Client: An arginine on a helix, beside an exposed strand edge, stands out at this site. The target is an Asp23/Gls24 family envelope stress response protein from Microbacterium, possibly just one domain, and the binder is a nanobody.

Target: MDAASLPGTVTIAARAYQRIAQAVLAEELRVPPREVRARVRDERGALGLELESGIPDDDASVAIRATDARARTAERTAELTGARVANARLRITHLVSTPHRRLS

Starting nanobody: QVQLVESGGGLVQTGGSLRLSCAASGRTIKGYDMGWFRQAPGKEREFVSSIGYDGLIEFYANSVKGRFTISRDNAKNTVYLQMNSLKAEDTAVYYCAALEDTLGPPINPNNYDYWGQGTQVTVSS

The predicted pose of the binder on its target:
């Protein structure tokens, strides 16, 4: 039984869960971890994720990428923590500028 | 058919706050992506913020990052835009819009099916 499944007892694990969610979302959105904030709430014994990030400004697919990243982050965080994730909310706060890629 | 009515606009000084409301009628906004757009005189309507039909994803234009917050209350059939730290460049008519959940990117105004009449926000120094 993981710590997140016990009502009222999940405060010690919260920072670890937040770092995991932060790292996963950063991978899914392909942004540096410093662009991501993650907060964890107790949702009746499961995790509620509150996520904030920029997203790369590289095309019109940004809404699709955000949708997929939110879902995969919830799934992977549950796998990595052993906790059930009841919901995840994602705020895309800005577009992250990326340097032009150069092929040599 | 969905009818959208914005309210809460007005005159405010730089650094002030306003909360806009968009009340919907005719049908529930459940199932619609909801957005806020704005238009200053002589400019094209520009995206401000949107919130997904299930409330799970919010988008914000770079120009409002960290200052504006969108929210929805499906039980009240209403969408809100909390606007903090207002600047002169925020002066515009603000429009609420609804997009059926299977249609195009939420930042493109041409994808929205229903529009409100707008509410004026004026930020003075």
């Amino acid at each position: 039984m993981d710590a997140a499944s016990l009502p009222g007892t999940v405060t010690i694990a919260a920072r670890a869960y937040q770092r995991i969610a932060q790292a996963v979302l950063a991978e899914e959105l392909r942004v540096p971890p410093r662009e991501v904030r993650a907060r964890v709430r107790d949702e009746r014994g499961a995790l509620g994720l509150e996520l904030e990030s920029g997203i790369p400004d590289d095309d019109a697919s940004v809404a699709i990428r955000a949708t997929d990243a939110r879902a995969r982050t919830a799934e992977r965080t549950a796998e990595l923590t052993g906790a059930r994730v009841a919901n995840a909310r994602l705020r895309i706060t800005h577009l992250v500028s990326t340097p032009h890629r150069r092929l040599s | 058919q969905v009818q959208l009515v914005e309210s809460g606009g007005g005159l405010v000084q730089t650094g002030g706050s306003l909360r806009l409301s968009c009340a919907a009628s005719g049908r529930t906004i459940k199932g619609y992506d909801m957005g806020w757009f704005r238009q200053a005189p002589g400019k094209e309507r520009e995206f401000v913020s949107s919130i997904g039909y299930d409330g799970l994803i919010e988008f914000y234009a770079n120009s409002v990052k960290g200052r504006f917050t969108i929210s929805r209350d499906n039980a009240k059939n209403t969408v809100y835009l909390q606007m903090n730290s207002l600047k002169a460049e925020d002066t515009a008519v603000y429009y609420c819009a609804a997009l059926e959940d299977t249609l195009g990117p939420p930042i493109n105004p041409n994808n929205y099916d229903y529009w409100g009449q707008g509410t004026q926000v004026t930020v003075s120094s």

How do they meet?

Consultant: All structures and effects here are computed, each effect from a model's assessment of the predicted interface, and none is measured. Numbering is sequential along each chain, not an antibody scheme. That arginine is target R70, against which binder L56 and I57 lie. The backbones of binder L56, E58 and Y60 pair with target strand residues L90 and I92, while binder F59 sits between helix and strand.

Client: The first step combines G55L, L56V and F59L in CDR2 with P105V in CDR3. What happens?

Consultant: It is expected to be a much weaker binder. No reliable pose emerges. L56 and F59 normally rest on target R70 and the patch around V62 and I92, but no single mutation can be blamed.

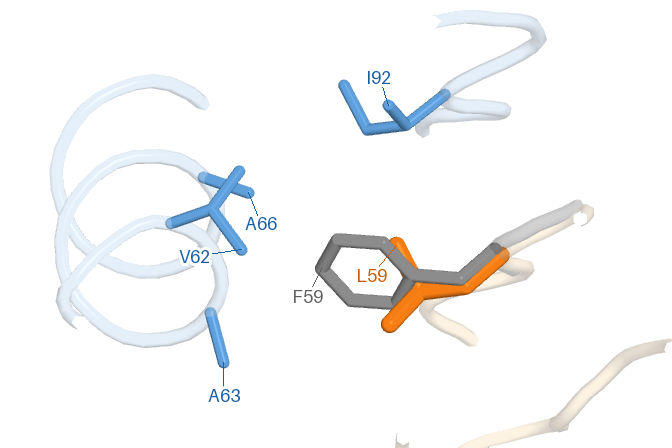
F59L laid onto the earlier pose near target V62, A63, A66 and I92, with the old side chain gray, the new orange and the target blue. Only one of the repeated predictions is pictured each time, with dashes for its possible hydrogen bonds; the text goes by what most predictions agree on, which may be fewer bonds.

Client: And G104A, in CDR3?

Consultant: The predicted effect is strongly positive, and it becomes the baseline. Glycine has no consistent contact and alanine only grazes target A63, so contacts hardly explain it. Alanine may restrict a flexible loop.

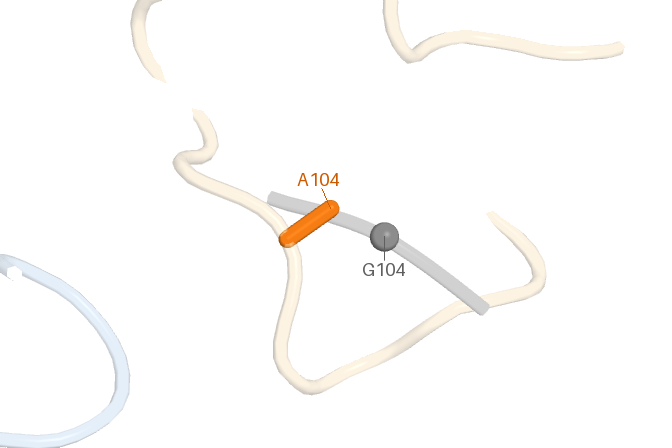
G104A, with no target residue close enough to draw.

Client: What about I57L, E58D and F59L in CDR2, plus P105T?

Consultant: That is a far poorer predicted binder, without a dependable pose. It alters three consecutive interface residues, including E58, which forms a salt bridge with target R91. Their individual costs are unknown.

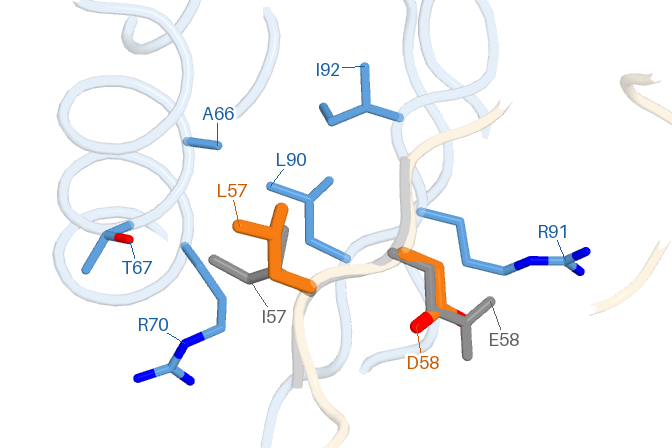
I57L and E58D laid onto the earlier pose near target A66, T67, R70 and R91.

Client: I57L alone?

Consultant: It is predicted to be strongly deleterious. Isoleucine covers target A66, T67 and R70, whereas leucine keeps A66, reaches L90 and leaves the other two. Branching next to the backbone probably fits this helix face better, and it also favors strand geometry.

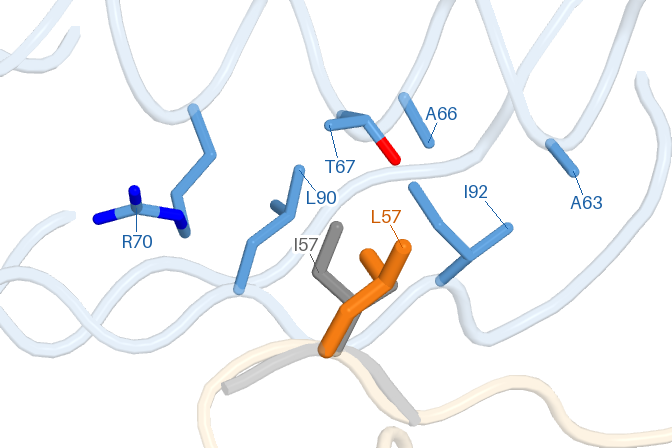
I57L beside target A66, T67, R70 and L90.

Client: How does P105D fare in CDR3?

Consultant: It is expected to be a stronger binder and is carried forward. Proline lies against target D59 and A60. Aspartate instead hydrogen-bonds to target S61 and the backbone of V62 and A63. A helix begins there, and its free backbone NH groups plausibly welcome a carboxylate.

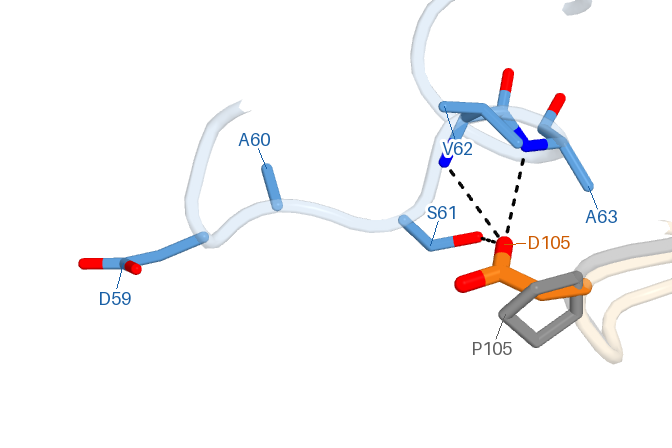
P105D beside target D59, A60, S61, V62 and A63.

Client: Y32L, over in CDR1?

Consultant: The prediction is neutral, so the baseline stays. Neither residue holds a contact with the target. Binder D105 loses its hydrogen bond to target S61, apparently at little cost.

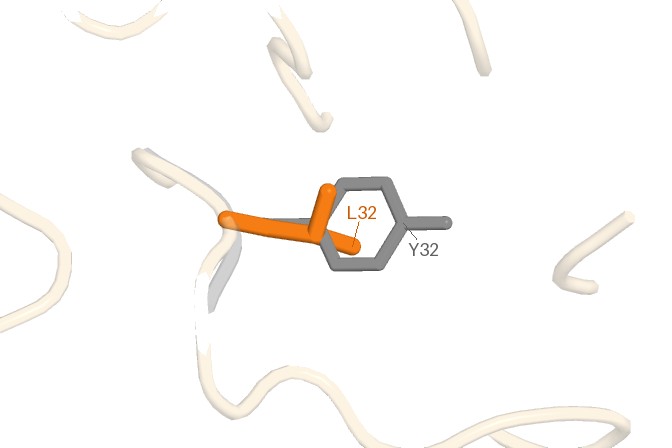
Y32L, with no target residue in drawing range.

Client: Suppose I57L comes with T102N, L103H and D105A in CDR3.

Consultant: The predicted effect is negative. Alanine gives up the hydrogen bonds of D105, and L57 again misses target R70. Positions 102 and 103 have at most glancing contacts before and after. Either loss could contribute.

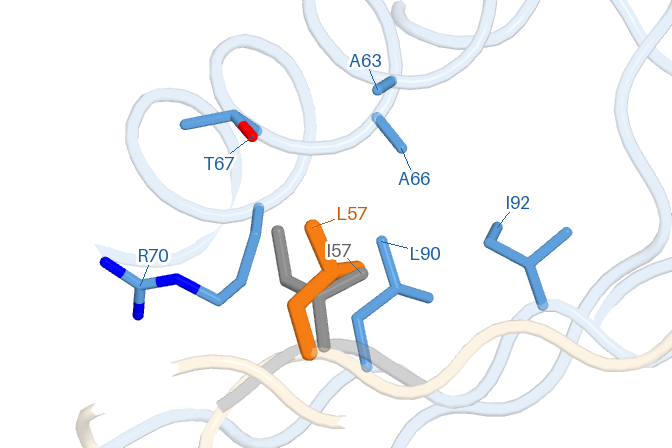
I57L near target A66, T67, R70 and L90.

Client: What does L103D do by itself?

Consultant: It is predicted to be neutral and is not kept. Leucine only brushes the helix start, while D103 rests on target I64 and bonds to S61 through its own backbone. Meanwhile binder D105 loses its bonds to target S61 and V62, so gain and loss may cancel.

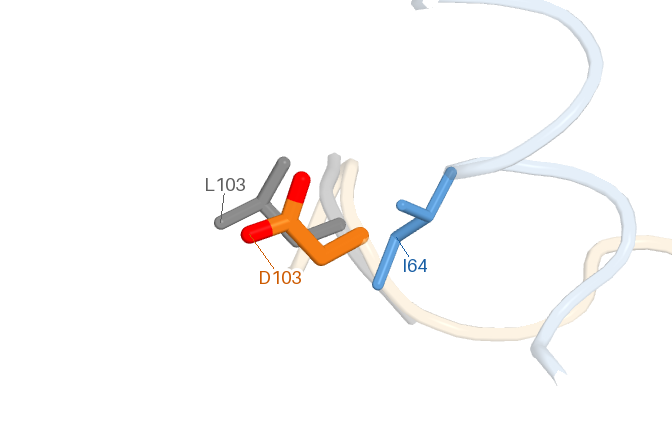
L103D beside target I64.

Client: Back in CDR2, F59Y?

Consultant: That makes a poorer predicted binder. Both rings touch target V62, A66 and I92, but binder D105 loses its bonds to target S61 and V62. The added hydroxyl may sit badly in this nonpolar patch.

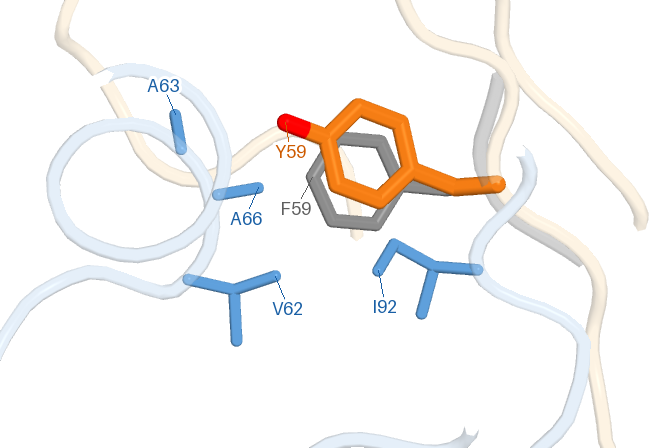
F59Y among target V62, A63, A66 and I92.

Client: And D105W?

Consultant: The predicted effect is strongly negative. Tryptophan trades the hydrogen bonds at the helix start for contact with target V62 and L95, and binder F59 comes off target A66. Its bulk probably disturbs the neighboring fit.

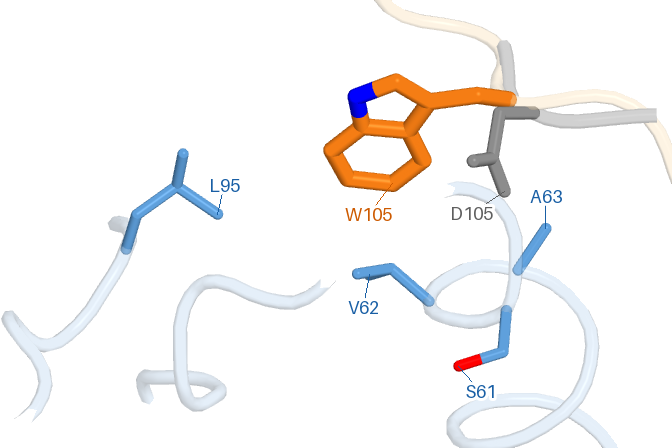
D105W near target S61, V62, A63 and L95.

Client: The next step brings T28S in CDR1, G52L and I57V in CDR2, and L103D. How does that go?

Consultant: The combination is predicted to be beneficial, and all four join the baseline. V57 keeps the early branch and still meets target A66 and R70. L52 adds light contact with target A63 and T67, while S28 stays clear. D103 again engages target S61 and I64 as D105 lets go, and binder P106 gains target V62. L103D alone is neutral, and the other three are not isolated, so credit remains shared.

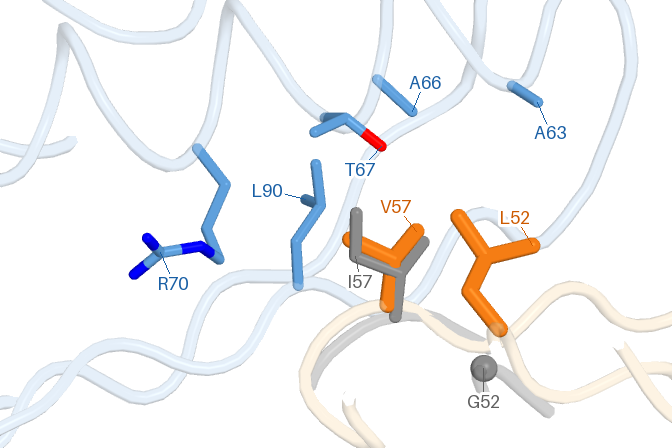
I57V and G52L near target A63, A66, T67 and R70.

Client: What if that aspartate is lengthened, with D103E?

Consultant: The predicted effect is negligible, leaving the baseline as it is. Glutamate retains the contact with target I64 and the bond to S61. That bond uses the binder's backbone, which may be why length matters little.

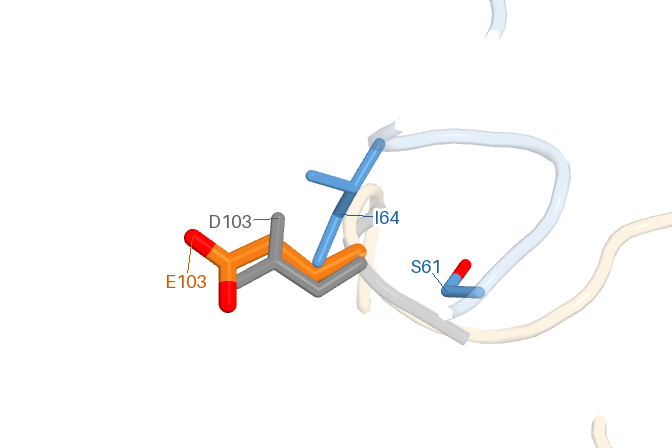
D103E beside target S61 and I64.

Client: Now L56Y and E58W in CDR2, with D103E and P106Y in CDR3?

Consultant: This is expected to be a much weaker binder. Strand pairing survives, Y56 and Y106 keep their predecessors' partners, and W58 spreads across target R89, L90 and R91. However, binder V57 leaves target A66, and E103 loses the S61 bond. Since D103E alone is neutral, crowding by one or more of the new rings is a reasonable guess.

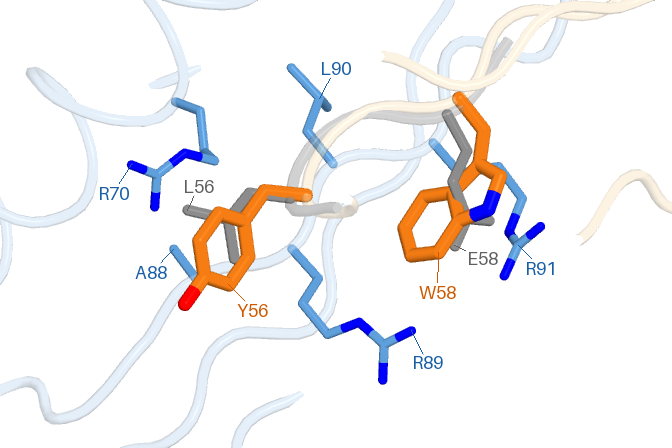
E58W and L56Y near target R70, R89, L90 and R91.

Client: How about F59Y on the present baseline?

Consultant: Here it is predicted to be strongly deleterious. Tyrosine keeps the same neighbors and even hydrogen-bonds to the backbone of target V62, but binder P106 loses contact with that residue. The new bond may not repay the cost of accommodating a hydroxyl.

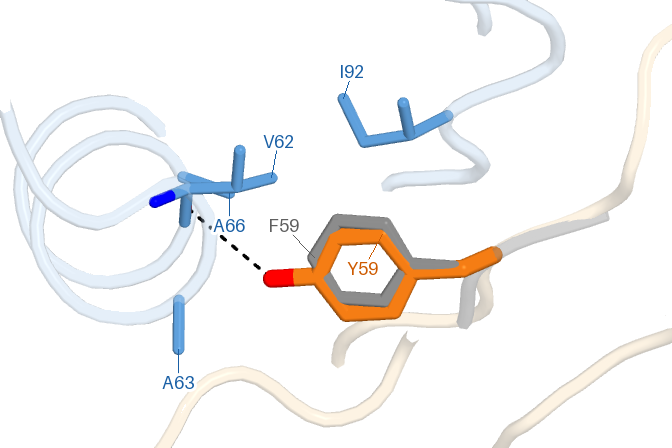
F59Y beside target V62, A63, A66 and I92.

Client: D103N removes a charge. What follows?

Consultant: It is neither a better nor a poorer predicted binder, and D103 stays. Asparagine meets target S61 and I64 just as aspartate does, so the charge seems dispensable.

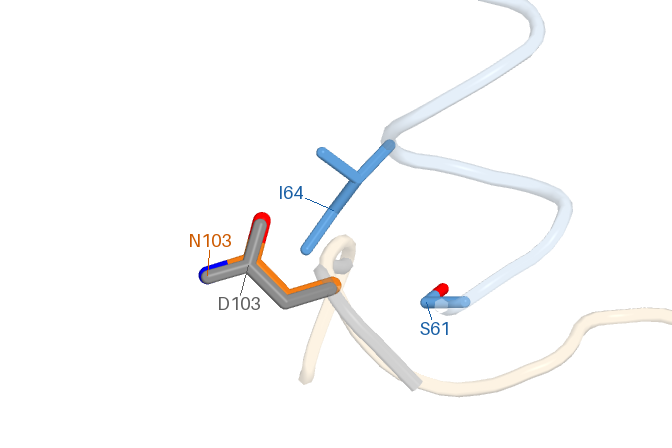
D103N next to target S61 and I64.

Client: Take G55F and V57D in CDR2, with T102S and D105P.

Consultant: The predicted effect is strongly negative, and the model finds no trustworthy pose. V57D puts a charge where valine packs against target A66 and R70. That is a plausible culprit, since the other positions make only faint contact, though a new ring or proline could also distort a loop.

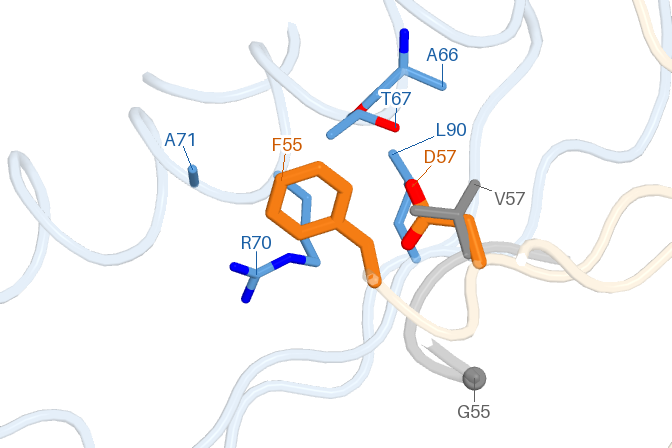
V57D and G55F laid onto the earlier pose near target A66, T67, R70 and L90.

Client: And a smaller side chain, F59V?

Consultant: It is predicted to be neutral and is not adopted. Valine loses target A66 but holds V62 and I92. Binder P106 also leaves target V62, while D105 gains S61. Nonpolar character seems to matter more here than the ring.

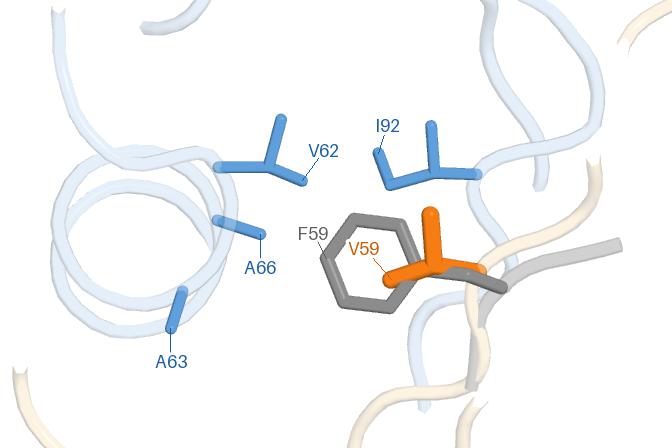
F59V among target V62, A63, A66 and I92.

Client: What about D105S?

Consultant: Predicted binding is essentially unchanged, so the baseline stands. In this background aspartate only skims target V62, as does serine. Binder P106 again loses V62 without evident penalty, so that loss alone is unlikely to explain the tyrosine result at 59.

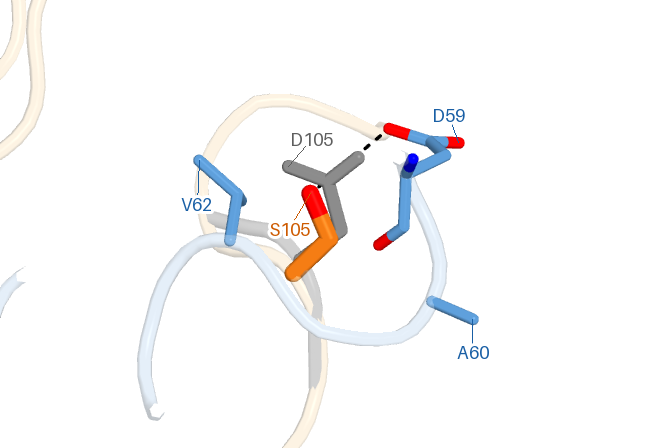
D105S near target D59, A60 and V62.

Client: And T102V in CDR3?

Consultant: The predicted effect is neutral, and it is not retained. Both similarly shaped residues just brush target A63, so the hydroxyl seems to contribute little.

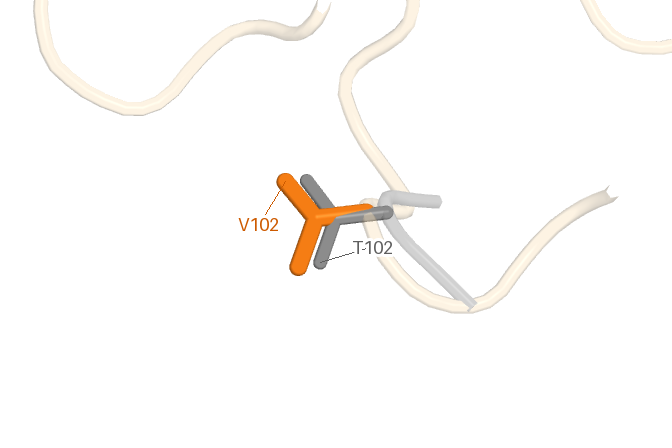
T102V, with no target residue near enough to show.

Client: Which design comes out best overall?

Consultant: The one carrying T28S, G52L, I57V, L103D, G104A and P105D. It is expected to be a much stronger binder than the start, and its interface is modelled with confidence.

Final nanobody: QVQLVESGGGLVQTGGSLRLSCAASGRSIKGYDMGWFRQAPGKEREFVSSILYDGLVEFYANSVKGRFTISRDNAKNTVYLQMNSLKAEDTAVYYCAALEDTDADPINPNNYDYWGQGTQVTVSS

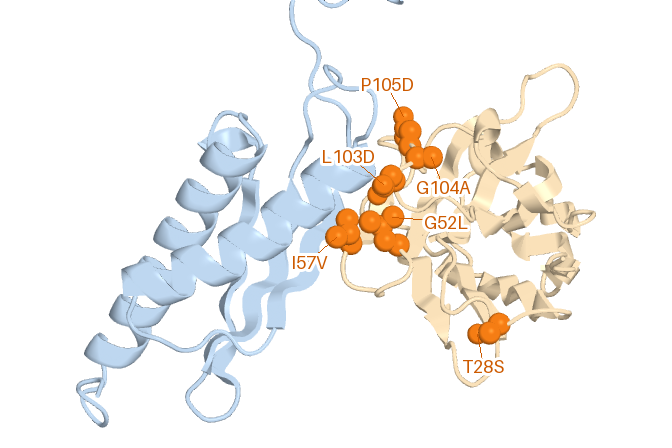
The final complex, with the target pale blue, the binder pale orange and side chains that differ from the start as orange spheres.

Client: So what does this target want from a binder?

Consultant: The predictions favor backbone pairing from binder L56, E58 and Y60 to target L90 and I92, with nonpolar side chains covering the adjacent helix. Binder position 57 suits isoleucine or valine against target A66 and R70. Position 59 suits phenylalanine or valine against target V62 and I92.

In CDR3, they favor alanine over glycine at 104 and a polar contact at the target's helix start. That can come from the D105 side chain or from the backbone at 103, where aspartate, glutamate and asparagine perform alike. Binder P106 and I107 add packing on target V62, A63 and L95.

They disfavor leucine at 57, tyrosine at 59 and tryptophan at 105. A charge at 57 and several new aromatic rings at once also look risky, though that evidence comes only from combined mutations.